Engineer: The target is a gamma carbonic anhydrase family protein from a Thermoprotei archaeon: MPGHLKGDRLPLSIIPYNGRRPSVDPSAFIDPTSRLVGFVKVGRGSAVFYGSVLRAEEGEVWIGEHVAILEHCLVEAPSGVRVTIGDGSLISHRAVVHGASIGRGALVGIGAILLDGAEVGDEAMVAAGTVVPSGFKVEPRSLVAGVPARLVRRLSEDEVNAIESSLEEALRKAERYKQLIKL

The starting nanobody, numbered sequentially along its chain, is: QVQLVESGGGSVQAGGSLRLSCAASGSISSFYMVGWFRQAPGKEREGVAALLLSIGMTYYANSVKGRFTVSLDNAKNTVYLQMNSLKPEDTALYYCAAKAERPRLTIDPSKYDYWGQGTQVTVSA

Here is the predicted structure of the unmutated complex.
Amino acid sequence: MPGHLKGDRLPLSIIPYNGRRPSVDPSAFIDPTSRLVGFVKVGRGSAVFYGSVLRAEEGEVWIGEHVAILEHCLVEAPSGVRVTIGDGSLISHRAVVHGASIGRGALVGIGAILLDGAEVGDEAMVAAGTVVPSGFKVEPRSLVAGVPARLVRRLSEDEVNAIESSLEEALRKAERYKQLIKL
Amino acid sequence: QVQLVESGGGSVQAGGSLRLSCAASGSISSFYMVGWFRQAPGKEREGVAALLLSIGMTYYANSVKGRFTVSLDNAKNTVYLQMNSLKPEDTALYYCAAKAERPRLTIDPSKYDYWGQGTQVTVSA
């Protein structure tokens, strides 16, 4: 490949599929080891960390503003499905969001699995290791846990505040990673 | 004691732009969040925009989303409200307010502890 074409090529993390190309706000952090495939939109101030895959070959993935998707997550929109992750949400390490949508300010815990048609309400929390079955609706400000997921209780104000604090810390780390990973 | 001072108000024709400034007597970045509020004659004070100072996360009232932008300039110790595509219904006294401690990012006026005196914005048809 000619030398100056290196500057014209898409980053390895940006993978068009059948004429659909990921669209990423310039302020967002996309780790070089992540993969965004097809119709993926990433909003202002959001971050996608190491090894995560956002894939929308024949569906759509819409990531809001100030969303953090931590390491080794999978977010996939199956054919004809729009997956949304609302502003200010945190998708923690190794979580799987498969055909499910998440509202604003929610936390999807470490290793949680969300299946097709599941919906996580605003400011809700999915505990670590939880499996949210297809079509299950997590009410706003609720904590769910288990395999399969069950309502545990309502979140306190302190617990909802803690989601924002965790997100804030993750996004500060993303800004530091931008500086550490510059090419 | 921290003081907040708004500036940048004035008169402008519809479709125009203004930039409001909010300065603090101490370090503005020591607050958790800064919000912009407005009160039109005969109406209740309403939230316009809020900024979480540590990471730049924002929240906007639906009536201004896409037209207004809140930002921080740490070097100038100032929070700005850039108002574009102004409409006559944007006419109001605009306030800067701050919250030192959590909780969450919000445009609910009852959650703010420190208030400026306001700067008038008038948008003529």

Analyst: However plausible they seem, all structures and binding effects here are computed, not measured.

Engineer: The first candidate changes the binder from M to L at position 33 in CDR1 and P to G at position 103 in CDR3. M33 has no consistent contact, and P103 grazes target N161 and E164. Does the binder hold on any differently?

Analyst: Yes, it is predicted to hold on better, so this becomes the parent sequence. L33 makes no lasting contact, and G103 only brushes target E164. Binder Y32 moves its hydrogen bond from target E164 to E168, while binder L52 and R104 stop resting against E164. The contacts don't explain the gain, and neither mutation can be credited alone.

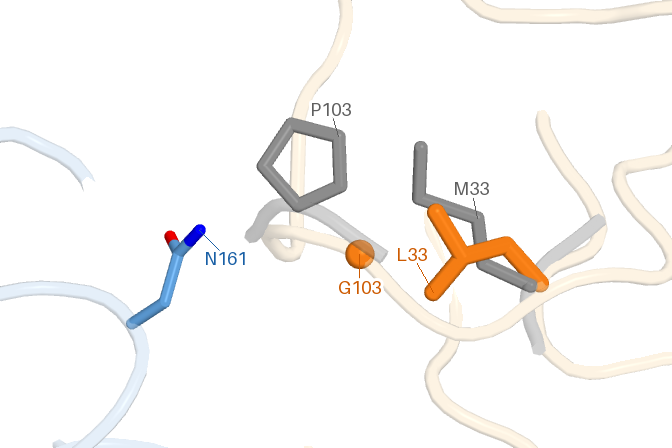
M to L at position 33 and P to G at position 103 with target N161, showing old side chains in gray, new ones in orange and target residues in blue. Dashes in these pictures mark polar contacts in a single prediction; the text goes by what most predictions agree on, which may be fewer bonds.

Engineer: In CDR2, the backbone of G56 hydrogen-bonds to target H66. How does predicted affinity change with G to S at position 56?

Analyst: It rises, and S56 joins the parent sequence. Its backbone bonds to both target R44 and H66, though binder Y32 loses its bond to E168. Serine is less flexible than glycine and may steady the loop.

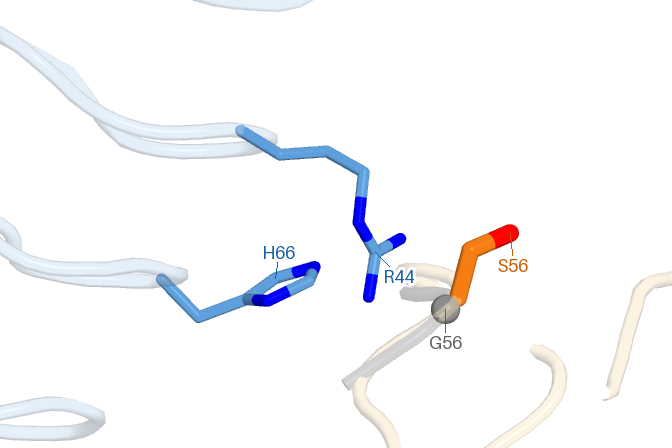
G to S at position 56, with target R44 and H66.

Engineer: Binder M57 lies against target H66, E164 and L167. With M to I at position 57, is the binder less sticky?

Analyst: Yes, far less sticky in the prediction, so M57 stays. No reliable binding arrangement emerges. Isoleucine is shorter and branches near the backbone, so it may lack methionine's reach.

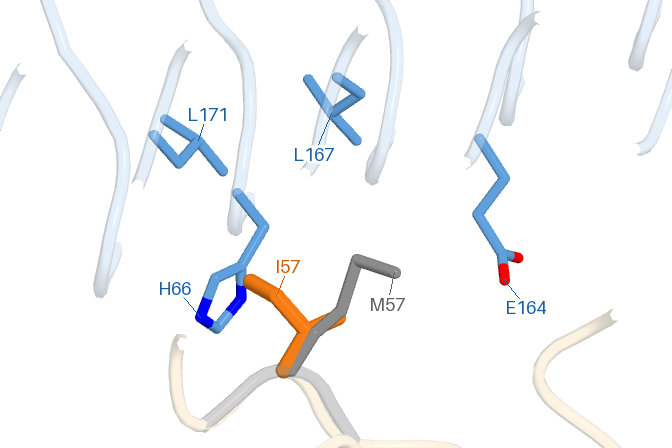
M to I at position 57, laid onto the parent's pose, with target H66, E164, L167 and L171.

Engineer: Take I to L at position 55 with K to A at position 99. In CDR2, I55 nestles against target E168, L171 and R172, and its backbone bonds to H66. K99 in CDR3 has no stable contact. Does the hold change?

Analyst: Yes, the binder is expected to lose much of its hold, and both mutations are dropped. There is no dependable pose to inspect. I suspect position 55 because it touches the target, but this pair cannot separate the effects.

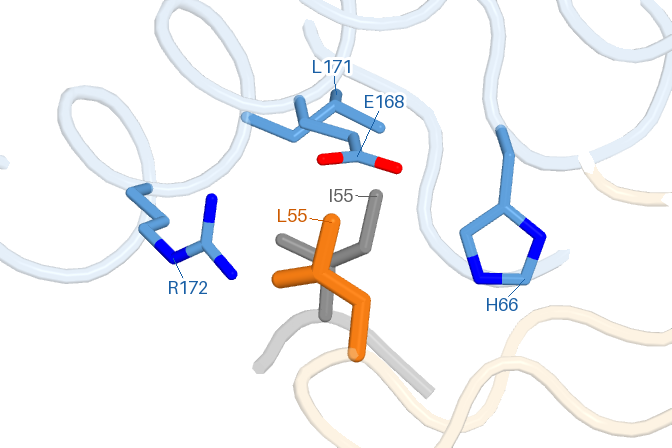
I to L at position 55, with target H66, E168, L171 and R172.

Engineer: L52 in CDR2 leans on target E168. Describe the effect of L to F at position 52.

Analyst: Predicted affinity falls sharply, so L52 stays. The binder's placement becomes uncertain, perhaps because a rigid aromatic ring needs more room than the target helix leaves.

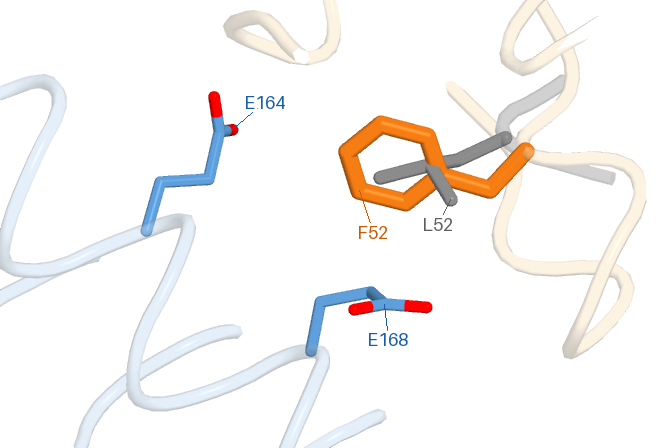
L to F at position 52, with target E164 and E168.

Engineer: In CDR3, L105 hydrogen-bonds through its backbone to target E164. Does L to D at position 105 make the binder less sticky?

Analyst: Yes, it is modelled as less sticky, and the parent sequence stands. D105 sits near the similarly charged target E157, which loses its salt bridge to binder R104. Binder Y32 and Y59 gain hydrogen bonds to target E164, without making up the loss. The site may prefer a nonpolar side chain, with repulsion adding to the cost.

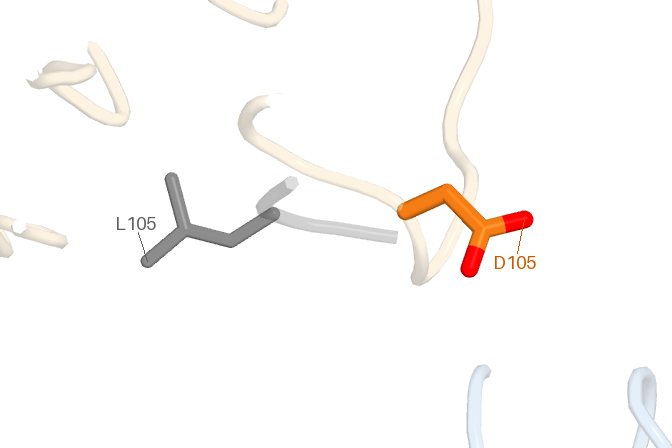
L to D at position 105, with the old binder laid onto the new pose and no target residue close enough to draw.

Engineer: Return to binder I55, beside target E168, L171 and R172. With I to N at position 55, does it hold differently?

Analyst: Yes, its predicted hold is far weaker, so I55 stays. No trustworthy pose results. Asparagine's polar amide is probably a poor match for L171 and the carbon stretches of the two charged side chains.

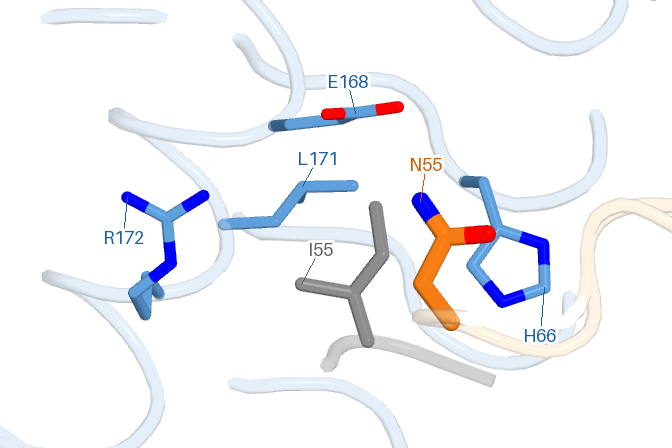
I to N at position 55, with target H66, E168, L171 and R172.

Engineer: What happens to affinity with L to K at position 105, where the binder's backbone meets target E164?

Analyst: Predicted affinity drops steeply, and leucine is kept. The new contacts are unclear. Since either charge does worse here despite the acidic surroundings, leucine's nonpolar bulk may help position the loop.

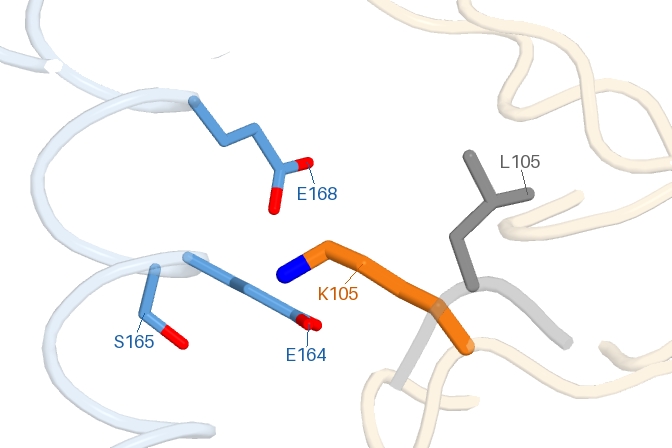
L to K at position 105, with target E164, S165 and E168.

Engineer: R102 in CDR3 forms a salt bridge with target E168 but sits near the positive target R172. Is the binder less sticky with R to G at position 102?

Analyst: Yes, much less sticky by prediction, so R102 remains. The complex has no well-defined arrangement. Glycine removes the repulsion, but it also gives up the salt bridge and, next to binder G103, may leave the loop too floppy.

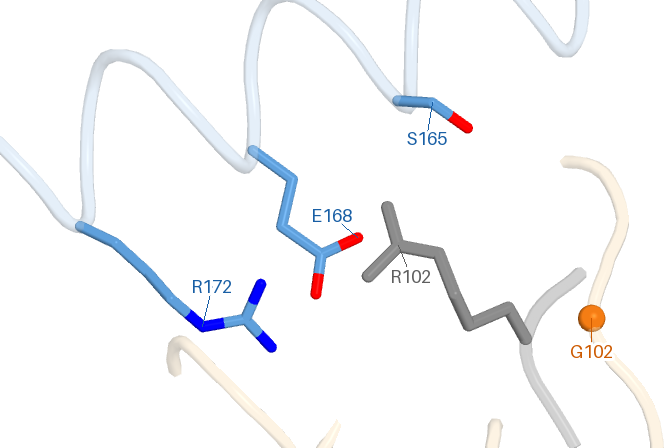
R to G at position 102, with target S165, E168 and R172.

Engineer: Consider I to R at position 55 with S to G at position 56. I55 contacts target E168, L171 and R172, while the S56 backbone bonds to target R44 and H66. Is the grip any different?

Analyst: Yes, the computed grip is far weaker, and neither mutation is kept. Without a credible pose I can only infer that arginine may be repelled by target R172, while glycine may undo the earlier gain.

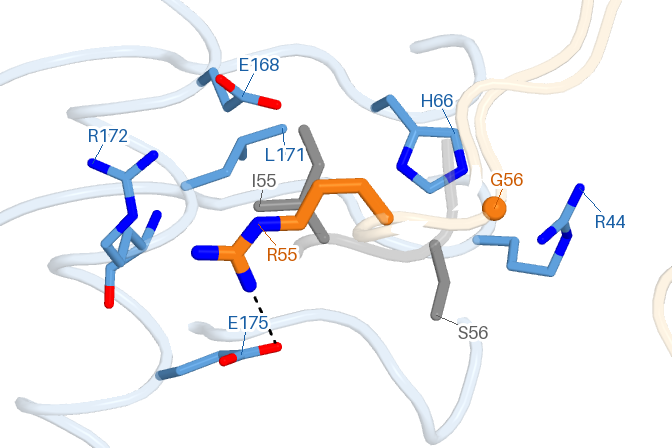
I to R at position 55 and S to G at position 56, with target R44, H66, E168, L171, R172 and E175.

Engineer: How does affinity respond to I to T at position 55 plus T to W at position 58? I55 rests on the target helix around L171, and T58 hydrogen-bonds to target R44.

Analyst: Predicted affinity falls a long way, leaving the parent sequence unchanged. The binder cannot be placed with confidence. Threonine offers less nonpolar surface at 55, and tryptophan replaces a small hydroxyl-bearing residue with a large ring. Either could be responsible.

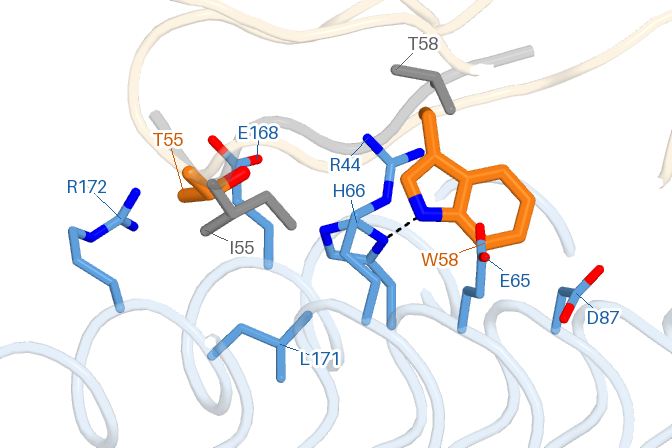
I to T at position 55 and T to W at position 58, with target R44, E65, H66, D87, E168, L171 and R172.

Engineer: Does M to F at position 57, where methionine meets target H66, E164 and L167, reduce stickiness?

Analyst: Yes, predicted stickiness is far lower, so M57 is retained. No convincing pose appears. Isoleucine and phenylalanine are both hydrophobic, which suggests that methionine's slim, flexible shape matters too.

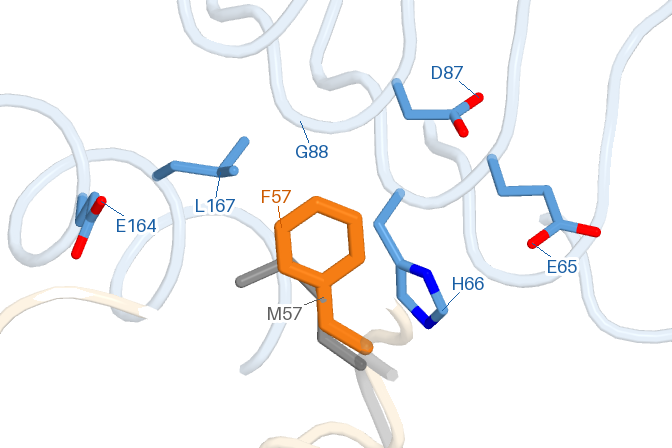
M to F at position 57, with target E65, H66, D87, G88, E164 and L167.

Engineer: Suppose we swap Y to E at position 32 and L to N at position 105. Y32 in CDR1 skims target E168, and the L105 backbone bonds to target E164. Does the hold differ?

Analyst: Yes, it is predicted to weaken greatly, and the pair is discarded. The contacts are unresolved. Glutamate may be repelled by the acidic helix, and asparagine again removes a nonpolar leucine, but their shares are unknown.

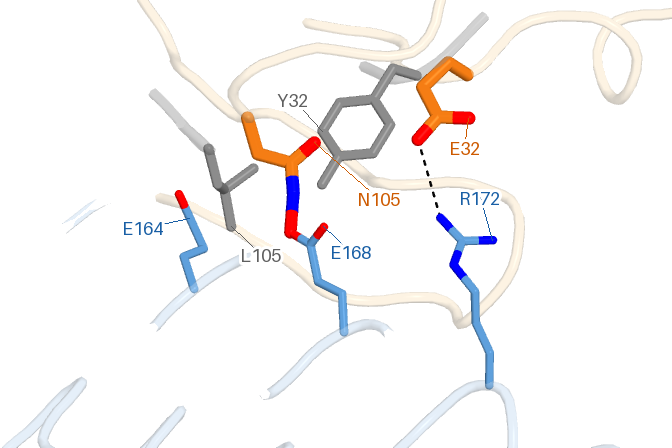
Y to E at position 32 and L to N at position 105, with target E164, E168 and R172.

Engineer: Describe the effect of I to L at position 55 alone, at the contact with target E168, L171 and R172.

Analyst: Predicted affinity falls heavily, so isoleucine stays. Again no reliable pose emerges, and this time position 99 is untouched. Even an isomer fails to substitute, suggesting that isoleucine's branching matters for the fit or the loop's shape.

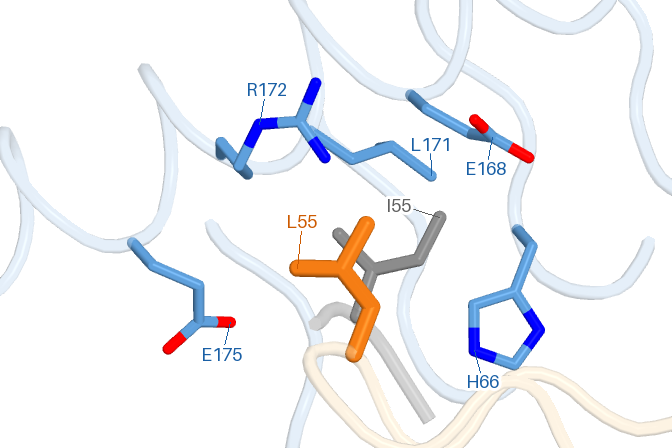
I to L at position 55, with target H66, E168, L171, R172 and E175.

Engineer: Now Y to S at position 32 with S to D at position 54. Y32 hardly reaches target E168, while S54 in CDR2 hydrogen-bonds to it and touches target R172. Is this candidate less sticky?

Analyst: Yes, it is expected to be far less sticky, and is set aside. Its placement is uncertain. Aspartate would put a negative charge where a hydroxyl meets E168, although losing the tyrosine ring may also matter.

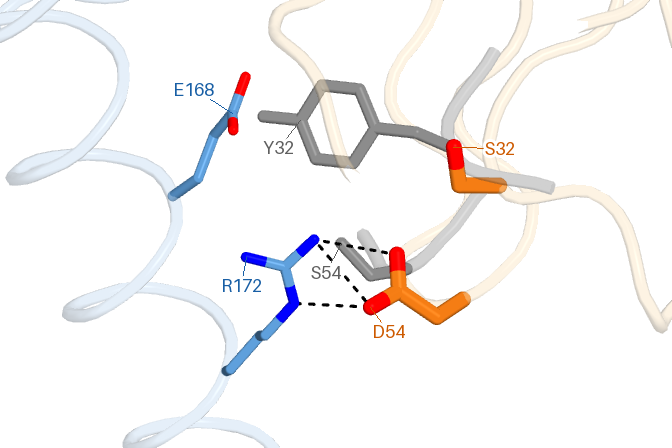
Y to S at position 32 and S to D at position 54, with target E168 and R172.

Engineer: With Y to R at position 32, replacing that glancing contact with target E168, does the binder hold on differently?

Analyst: Yes, it is predicted to hold on better, and this becomes the parent sequence. R32 forms salt bridges with target E164 and E168, so its long, positive side chain probably suits that acidic pair. Binder R104 gains contact with target V160 and a hydrogen bond to N161, but loses its bridge to E164. Binder R102 loses both its bridge to E168 and its closeness to target R172.

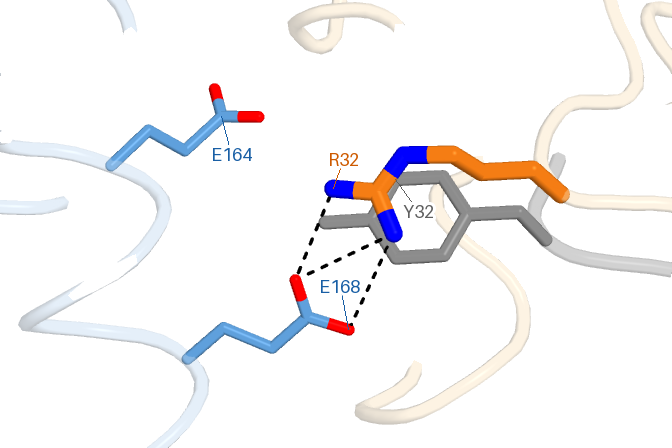
Y to R at position 32, with target E164 and E168.

Engineer: Which design is best overall?

Analyst: The one carrying L33, G103, S56 and R32. It is predicted to bind far better than the start, with moderate confidence in its interface: QVQLVESGGGSVQAGGSLRLSCAASGSISSFRLVGWFRQAPGKEREGVAALLLSISMTYYANSVKGRFTVSLDNAKNTVYLQMNSLKPEDTALYYCAAKAERGRLTIDPSKYDYWGQGTQVTVSA

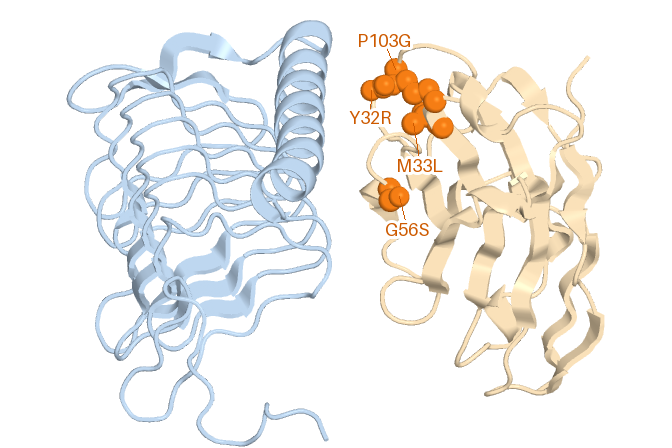
The whole final complex, with the target pale blue, the binder pale orange and side chains that differ from the start as orange spheres.

Engineer: What does this target want from a binder?

Analyst: The predictions favor well-placed positive charges along its acidic helix, with binder R32 facing target E164 and E168, and binder R104 facing target E157. In CDR2 they favor closely fitting nonpolar residues, I55 against target L171 and M57 against target L167. Small polar residues flank these, with S54 bonding to target E168, and T58 and the S56 backbone bonding to target R44.

They also favor keeping binder L52, R102 and L105, possibly for loop shape as much as for contact. They argue against reshaping positions 55 or 57, phenylalanine at 52, glycine at 102 and either charge at 105. Acidic residues at 32 or 54 and a bulky ring at 58 also look unfavorable, though that evidence comes only from paired mutations.